# A helical minibinder on the sheet of a SnoaL-like domain

The binder covers a stretch of β-sheet, with its bordering loops and short helices, on a SnoaL-like domain-containing protein from Kitasatosporales. This surface mixes aromatic and aliphatic side chains with polar and charged ones. All structures and effects described here come from a structure prediction model rather than measurement, and real binding may differ.

Target sequence: MGARDVAQEFFERMQAGDVDKTLALTAPDATVSLVPLGVHGSMAKEGAEYLWALAKAFPDLLVRVRRLFVTTDNTAVAEITIDGTQADDFLGVINQEKHFDIDQGWMLQIDDSDRITAVTGYWDQNHLYRRLGVKRLDKITITAR

Starting binder, 72 residues: MTIKEFQKVLEELFEFQNKKEDDDDFDEKELREFLKKYGFSDKIFDKPPKKVNPSVLIIRLLIEFAISKREQ

Modelled complex:
């Protein structure tokens, strides 16, 4: 399975909400950086917590890969569109059953054994909060790192 | 430019976004100044927008970086 296929599978498994299968694409010590959230850590912990929170809050989650490139350094770079309707509280955001639809950029660094070693995500978190019905951004409680 | 150098540029862009209190979007002047500071082509958009959402800019820069690294 090449780096392009690994990256496509990562987003398909994220959409499916299967956290264990998503993590199975990663090396045991793979890192995660969710830049808009200020979360930096391991895929096995902080990454898994985020993927679980996402799957729980958005059971109808759709992840569409719009563009995907693999660099000569074996980094997959993806532009995705992600959307869903909130069905449960999400990272301190009270469930108001709102729908969101945002674009995101992701970098997946992949080793010679076709395992993801680093995951980095970028998106506009303020836009996401507004789509989910948050009225005052300075009052959002963040429950994790 | 290496991947690590590029990621640092994106972190600085995110920091600029966090300083904006009354408008999330970059105006044309802010965009041009950022692109010039880091040596990016102003051709990343066919026509420079009056305003650009920071996440759109980040994604565009990611794509241009990936293209530049693919075509060596």
């Amino acid at each position: 399975m090449g780096a392009r296929d690994v990256a496509q599978e990562f987003f398909e498994r994220m959409q499916a909400g299967d956290v264990d299968k998503t993590l199975a694409l990663t090396a045991p010590d793979a890192t995660v950086s969710l830049v808009p959230l200020g979360v930096h850590g391991s895929m096995a912990k902080e990454g898994a917590e985020y993927l679980w929170a996402l799957a729980k809050a958005f059971p109808d989650l759709l992840v569409r890969v719009r563009r995907l490139f693999v660099t000569t350094d074996n980094t997959a770079v993806a532009e995705i569109t992600i959307d869903g309707t909130q069905a449960d509280d999400f990272l301190g955001v009270i469930n108001q059953e709102k729908h969101f639809d945002i674009d995101q950029g992701w970098m997946l660094q992949i080793d010679d054994s076709d395992r993801i070693t680093a995951v980095t995500g970028y998106w506009d978190q303020n836009h996401l909060y507004r789509r989910l019905g948050v009225k005052r951004l300075d009052k959002i409680t963040i429950t994790a790192r | 430019m290496t991947i690590k150098e590029f990621q640092k540029v994106l972190e600085e862009l995110f920091e600029f976004q966090n300083k904006k209190e009354d408008d999330d979007d970059f105006d044309e002047k802010e965009l041009r100044e950022f692109l010039k500071k880091y040596g990016f082509s102003d051709k990343i958009f066919d026509k420079p927008p009056k305003k650009v959402n920071p996440s759109v800019l980040i994604i565009r820069l990611l794509i241009e970086f990936a293209i530049s690294k693919r075509e060596q």

The binder meets the target mainly through helices 1 and 3. Every swap is made in the binder, and each trial builds on the current lead and is compared with it. The starting design is the first lead.

## Helix 3 and the target's sheet

Trial 1 makes p.Ser55Lys + p.Leu62Ile + p.Ile63Val + p.Arg70Glu, and the modelled interface deteriorates. In the lead, Ser55 lies against target Asp124, Leu62 sits among target Val77, Gly105, Met107 and Tyr122, Ile63 meets target Arg67 and Phe69, and Arg70 also rests on that phenylalanine. The variant has no reliable placement, so its contacts cannot be read. Altered branching at 62 and a shorter side chain at 63 could loosen the packing, but no swap can be singled out.

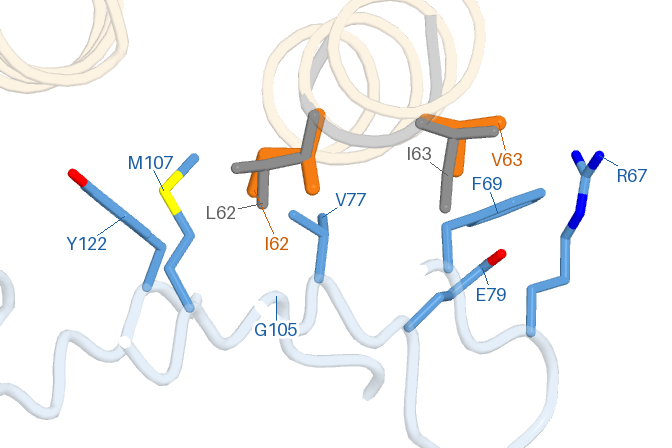
Binder swaps p.Leu62Ile and p.Ile63Val near target Phe69, Val77, Met107 and Tyr122, with old side chains gray, new ones orange and target residues blue. Dashes in these pictures mark polar contacts in a single prediction; the text goes by what most predictions agree on, which may be fewer bonds.

With p.Ile3Leu + p.Arg60Val + p.Ala66Leu + p.Arg70Val in trial 2, predicted affinity falls. Ile3, on helix 1, originally contacts target Asp73 and Thr75, Ala66 faces target Phe69 and Val77, and Arg60 has no consistent partner. The model cannot settle on a binding mode, and any of the swaps, including the one at 70, might contribute.

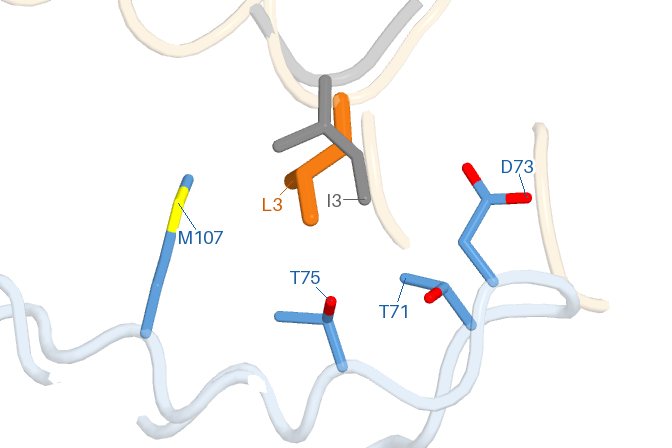
Binder swap p.Ile3Leu beside target Thr71, Asp73, Thr75 and Met107.

Trial 3 tests p.Ile67Lys alone, and predicted affinity holds about level. The lysine gives up isoleucine's packing on target Phe69 and brings a positive charge near target Arg67, while binder Leu62 loses touch with target Tyr122. These changes look unfavorable yet cost little, suggesting that position 67 is peripheral. The swap is not kept.

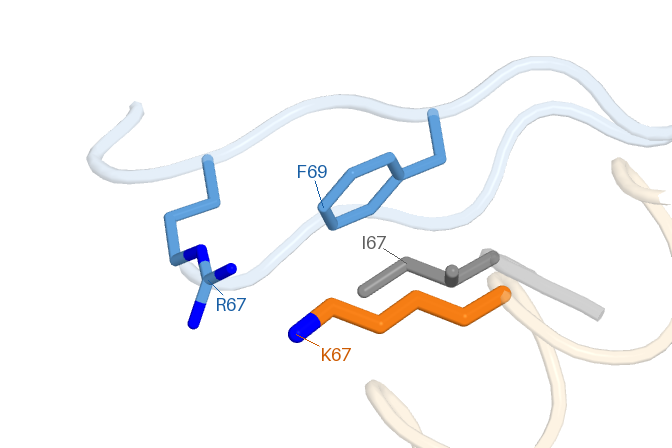
Binder swap p.Ile67Lys with target Arg67 and Phe69.

The combination in trial 4, p.Leu10Asp + p.Leu62Glu + p.Ile67Val + p.Arg70Tyr, is expected to reduce affinity. Both leucines contact target Tyr122 in the lead, and the residues at 67 and 70 lean on target Phe69. The variant cannot be placed with confidence. Burying carboxylates against nonpolar groups strips them of water without compensation, a plausible cause, though the acidic swaps are not tested separately.

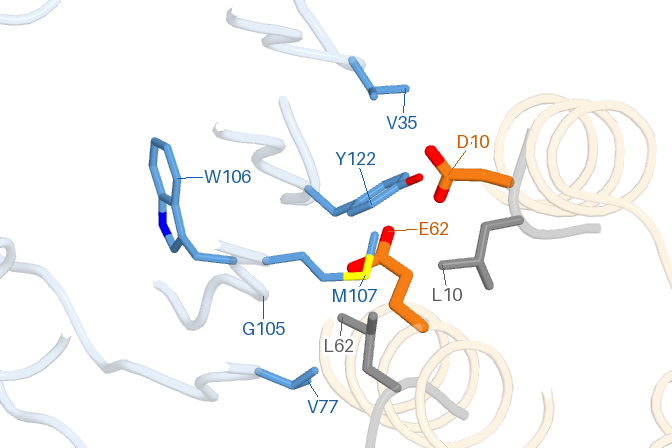
Binder swaps p.Leu62Glu and p.Leu10Asp near target Val77, Gly105, Met107 and Tyr122.

Trial 5 isolates p.Ala66Leu, and the modelled interaction gets weaker. Alanine's methyl group fits against target Phe69 and Val77, whereas leucine leaves the binding mode uncertain. The helix probably runs too close to the sheet here to accept a larger group, however hydrophobic. This swap could also account for trial 2.

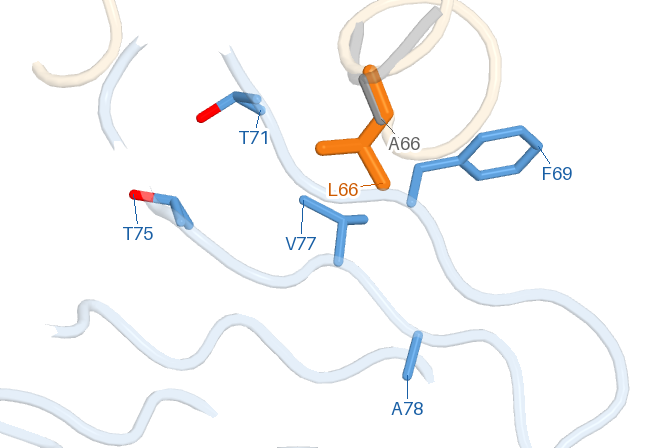
Binder swap p.Ala66Leu, with the variant laid onto the earlier design's pose, near target Phe69, Thr75 and Val77.

In trial 6, p.Asn53Gln + p.Ile59Val lowers predicted affinity. Asn53 only grazes target Asp124, while Ile59 lies across target Glu79, Asp103 and Gln104. No dependable complex emerges. Valine may be too short to cover that patch, but the loop swap could matter too. The starting design remains the current lead.

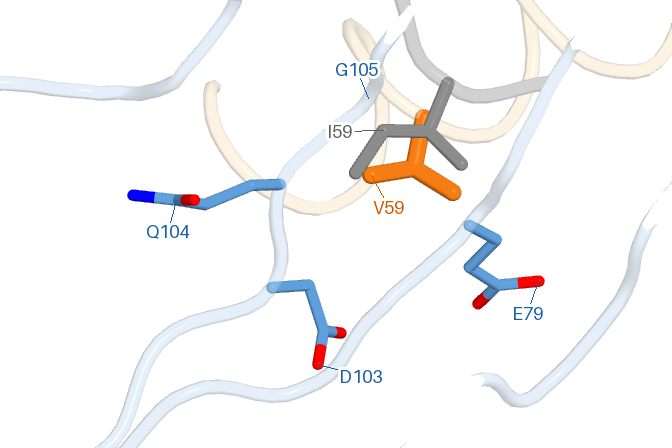
Binder swap p.Ile59Val beside target Glu79, Asp103 and Gln104.

## The binder's loops and helix 1

Trial 7 introduces p.Asp23Lys + p.Glu71Lys, and the modelled interface improves. Neither acidic residue has a lasting target contact. Binder Lys71 now forms a backbone-to-backbone hydrogen bond with target Val70, lies along target Val70, Thr71 and Thr72, and hydrogen-bonds to target Asn74. Lys23 merely brushes target Asn126 and Arg130.

Elsewhere, binder Ile3 gains target Met107, Phe14 gains target Trp123, and Gln17 hydrogen-bonds to target Asp124, although Leu62 loses target Tyr122. Securing the binder's tail at the strand edge may help seat the whole interface, but the credit belongs to the pair. Both swaps enter the current lead.

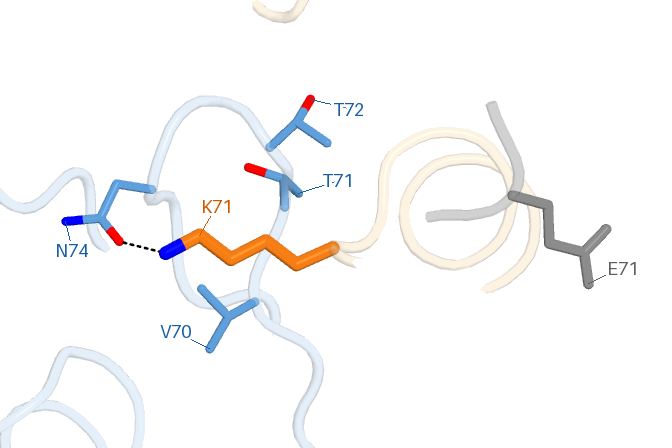
Binder swap p.Glu71Lys, with the old binder laid onto the new pose, beside target Val70, Thr71, Thr72 and Asn74.

After p.Gln7Phe in trial 8, predicted affinity falls sharply. Gln7 rests on target Met107 and hydrogen-bonds to target Thr120, and the variant has no trustworthy placement. A phenyl ring cannot supply that bond and may also be too bulky for the space.

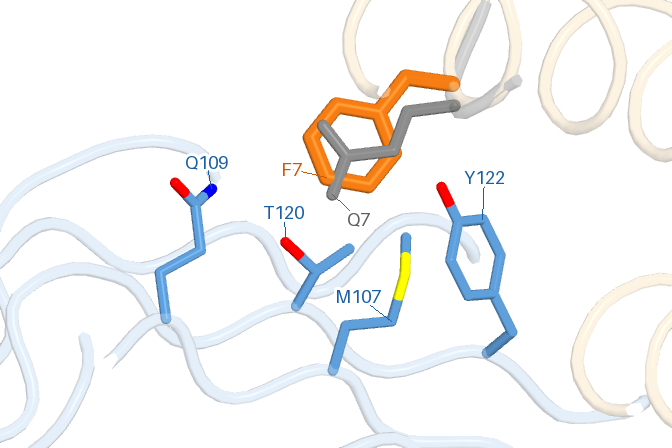
Binder swap p.Gln7Phe among target Met107, Gln109, Thr120 and Tyr122.

Trial 9, p.Arg70Glu, leaves the modelled interaction essentially unchanged. Glutamate lies against target Phe69 just as arginine does. The contact probably uses the methylene groups they share, with charge mattering little. The lead stays as it is.

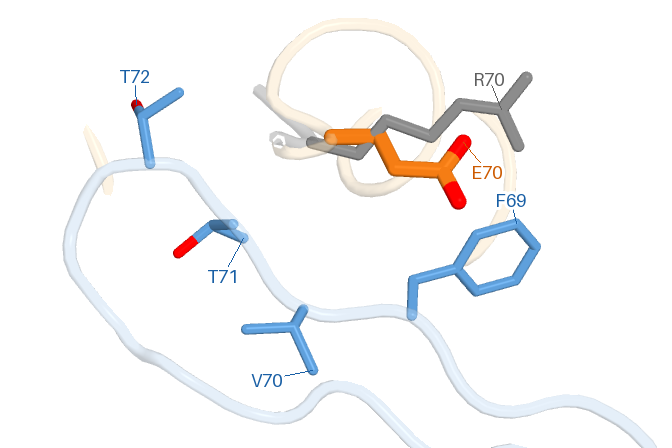
Binder swap p.Arg70Glu near target Phe69, Val70, Thr71 and Thr72.

Trial 10 combines p.Ile3Tyr + p.Glu11Lys + p.Phe14Leu + p.Lys71Arg, with little change in predicted affinity. Tyr3 keeps isoleucine's contacts and adds a hydrogen bond to target Thr71, and Lys11 settles on target Val35, which glutamate only skims. Leu14 retains target Val35 and Pro36 but loses Tyr122 and Trp123, while Arg71 keeps only a faint contact with target Thr72.

Binder Gln17 and Asn18 gain hydrogen bonds to target Asn126, and Lys23 reaches target Leu137, but Gln7 loses its partners. Gains and losses may cancel, and none of these swaps is kept.

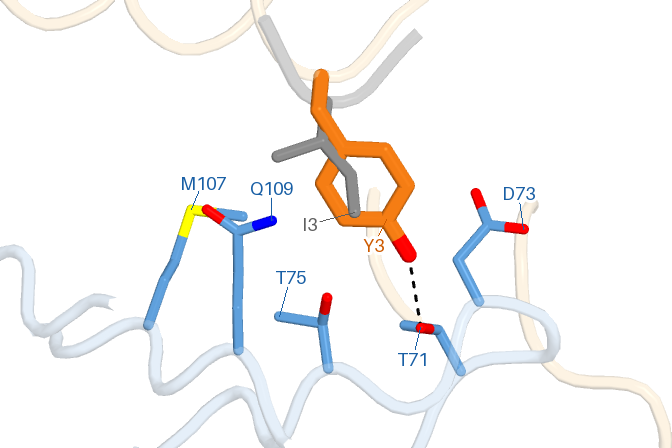
Binder swap p.Ile3Tyr with target Thr71, Asp73, Thr75 and Met107.

## The contact faces of helices 1 and 3

Trial 11 makes p.Ile63Asp, which is expected to reduce affinity greatly. Isoleucine packs against target Arg67 and Phe69, and with aspartate the model finds no convincing arrangement. The nearby arginine might seem a natural partner for an acid, but nonpolar cover for the phenylalanine ring appears to matter more.

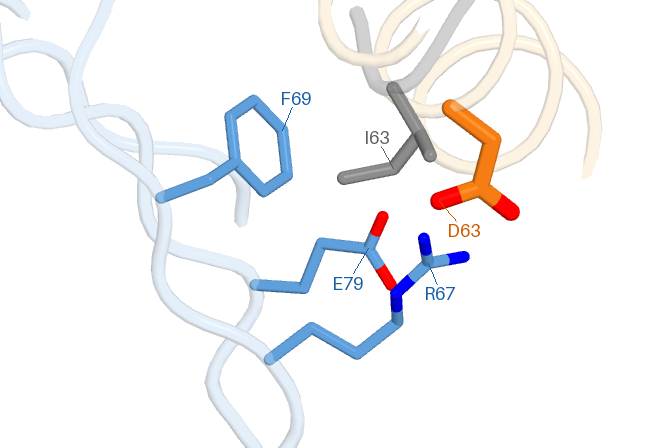
Binder swap p.Ile63Asp near target Arg67, Phe69 and Glu79.

With p.Asn18Asp + p.Glu21Lys + p.Ile59Leu + p.Arg70Glu in trial 12, predicted affinity rises. Leu59 spans target Glu79, Asp103 and Gln104, whereas isoleucine in the lead misses Asp103. Position 18 gives up a marginal contact with target Asn126, position 21 has no regular partner before or after, and Glu70 stays on target Phe69. Binder Ile63 loses target Arg67.

Leucine's different branching may suit the patch, and even charged target residues offer carbon atoms to pack against. Its contribution is not isolated, however. All four swaps are carried forward.

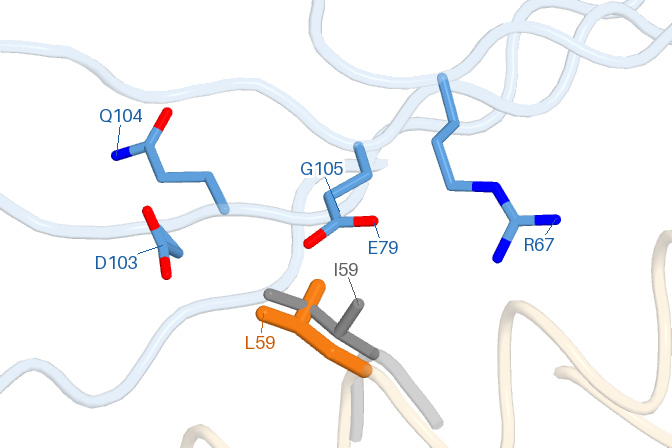
Binder swap p.Ile59Leu beside target Glu79, Asp103 and Gln104.

Trial 13 pairs p.Phe14Leu + p.Lys69Gln, and the modelled interface deteriorates markedly. Gln69 preserves lysine's contact with target Thr71 and its backbone hydrogen bond to target Thr72. Leu14 again holds target Val35 and Pro36 while losing Tyr122 and Trp123. New contacts appear from binder Gln7 to target Tyr122 and from Gln17 and Lys23 to target Asn126.

The missing aromatic packing is the most visible loss. Yet leucine is tolerated in trial 10, so either its cost depends on the accompanying residues or the swap at 69 matters more than its contacts suggest.

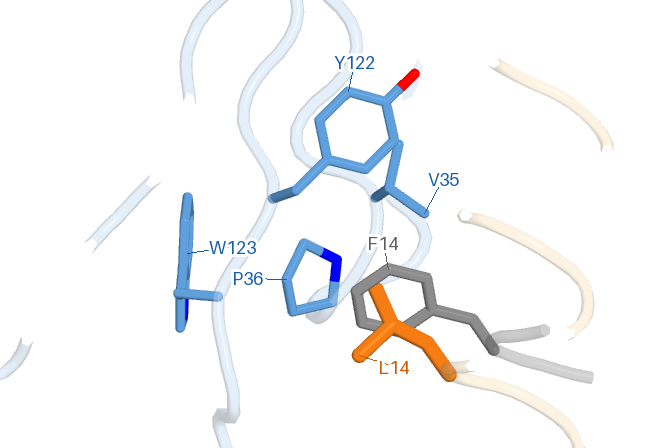
Binder swap p.Phe14Leu with target Val35, Pro36, Tyr122 and Trp123.

In trial 14, p.Leu10Met makes the modelled interaction stronger. Both residues contact target Tyr122, but with methionine present, binder Leu62 regains that tyrosine and Ile58 reaches target Trp123, while Gln7 loses target Met107. The flexible, unbranched side chain may let both helices settle more closely around the aromatic residues. Met10 joins the current lead.

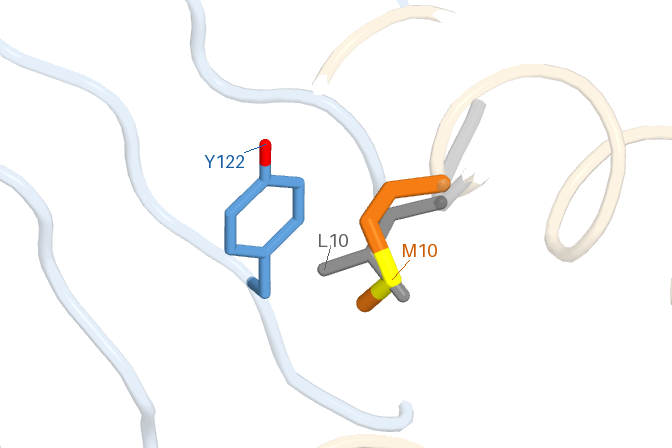
Binder swap p.Leu10Met against target Tyr122.

Trial 15 brings p.Met10Val + p.Glu11Leu + p.Phe14Arg + p.Leu59Gln, and predicted affinity drops steeply. Val10 still meets target Tyr122, but Leu11 loses target Val35. Arg14 touches that valine and hydrogen-bonds to its backbone, abandoning target Pro36, Tyr122 and Trp123. Gln59 makes only glancing contacts where leucine packs.

Binder Ile3 gains target Gln109 and Ser55 gains target Asp124. Meanwhile, Phe6 leaves target Met107, Gln17 loses its bond to target Asp124, and Asp24 loses its salt bridge with target Arg130. The polar replacements at 14 and 59 seem poor substitutes for hydrophobic packing, though the swaps cannot be separated.

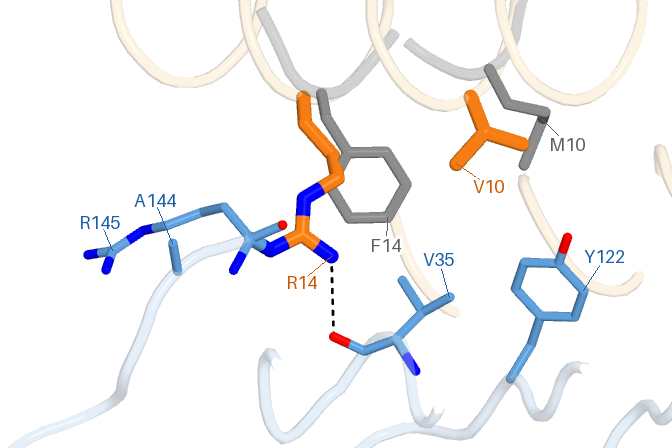
Binder swaps p.Phe14Arg and p.Met10Val, with the old binder laid onto the new pose, near target Val35, Tyr122, Ala144 and Arg145.

Under p.Gln7Phe + p.Ile67Lys in trial 16, the modelled interaction gets much weaker. The swaps remove the glutamine that bonds to target Thr120 and the isoleucine on target Phe69, and no reliable binding mode remains. Phe7 is the likelier cause, since on earlier leads it is very damaging alone while Lys67 is neutral.

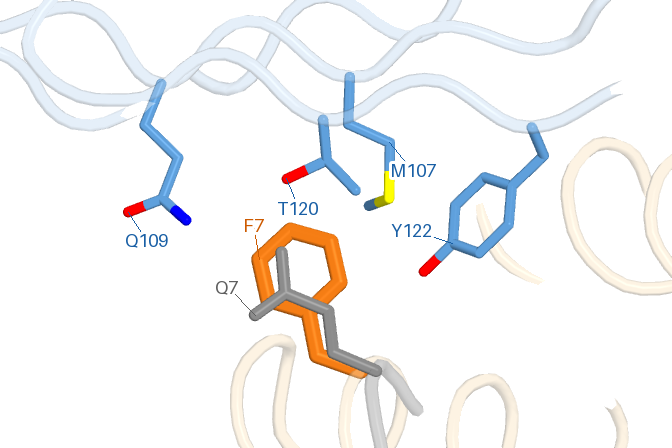
Binder swap p.Gln7Phe near target Met107, Gln109, Thr120 and Tyr122.

## The two ends of helix 3

Trial 17 tests p.Pro54Leu, and the modelled interface is about as good as before. Leucine takes over proline's contact with target Asp124. Binder Gln17 loses its hydrogen bond to that aspartate and Leu62 loses target Tyr122, so neither contact seems indispensable here. Proline, well suited to the start of a helix, stays.

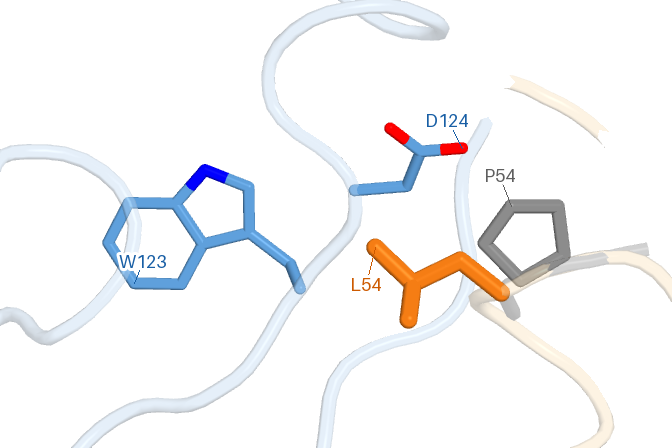
Binder swap p.Pro54Leu beside target Trp123 and Asp124.

For p.Lys71Arg in trial 18, predicted affinity barely moves. Arginine keeps the backbone hydrogen bond to target Val70 and the packing on target Val70 and Thr72. It adds a hydrogen bond to target Asn74, which lysine lacks in this lead, without evident benefit. Either long, basic side chain seems adequate, and lysine stays.

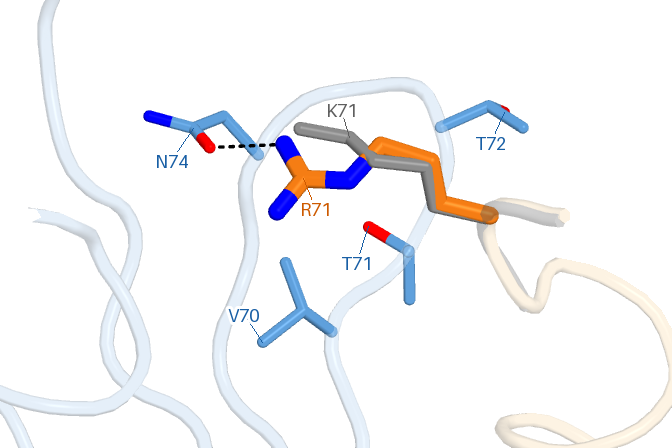
Binder swap p.Lys71Arg with target Val70, Thr71, Thr72 and Asn74.

## The interface as a whole

The best design overall comes from trial 14 and carries p.Leu10Met + p.Asn18Asp + p.Glu21Lys + p.Asp23Lys + p.Ile59Leu + p.Arg70Glu + p.Glu71Lys. Its modelled interface is confidently placed and greatly improved over the start. It includes a salt bridge from binder Asp18 to target Arg145, not seen when that swap first enters.

Final binder: MTIKEFQKVMEELFEFQDKKKDKDDFDEKELREFLKKYGFSDKIFDKPPKKVNPSVLILRLLIEFAISKEKQ

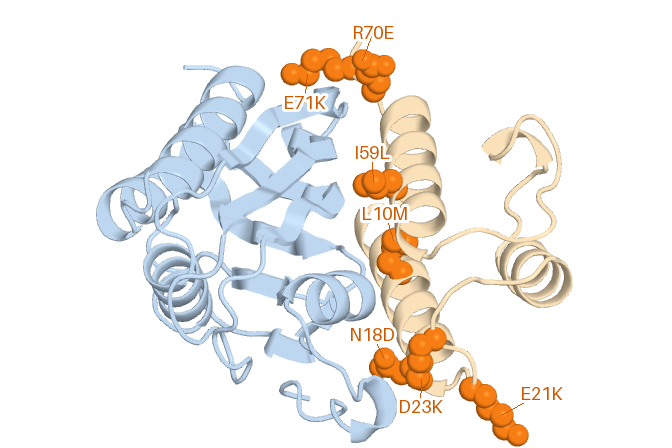
The whole final complex, with the target pale blue, the binder pale orange and side chains that differ from the start shown as orange spheres.

The predictions favor a hydrophobic center around target Met107, Tyr122 and Trp123, supplied by binder Phe6, Met10, Phe14, Ile58, Leu62 and Phe65. Methionine is preferred to leucine at 10, and phenylalanine is the safest choice at 14. Along the sheet, they favor leucine at 59, a nonpolar residue such as isoleucine at 63, and a small alanine at 66, facing target Phe69 and Val77.

Around that center, the models support Gln7 bonding to target Thr120, and lysine or arginine at binder position 71, its backbone paired with target Val70. Binder positions 54, 67 and 70 tolerate the single swaps tried. The predictions argue against phenylalanine at 7, extra bulk at 66 and aspartate at 63, and, less certainly because those swaps come in groups, against charged or polar side chains at 10, 14, 59 and 62.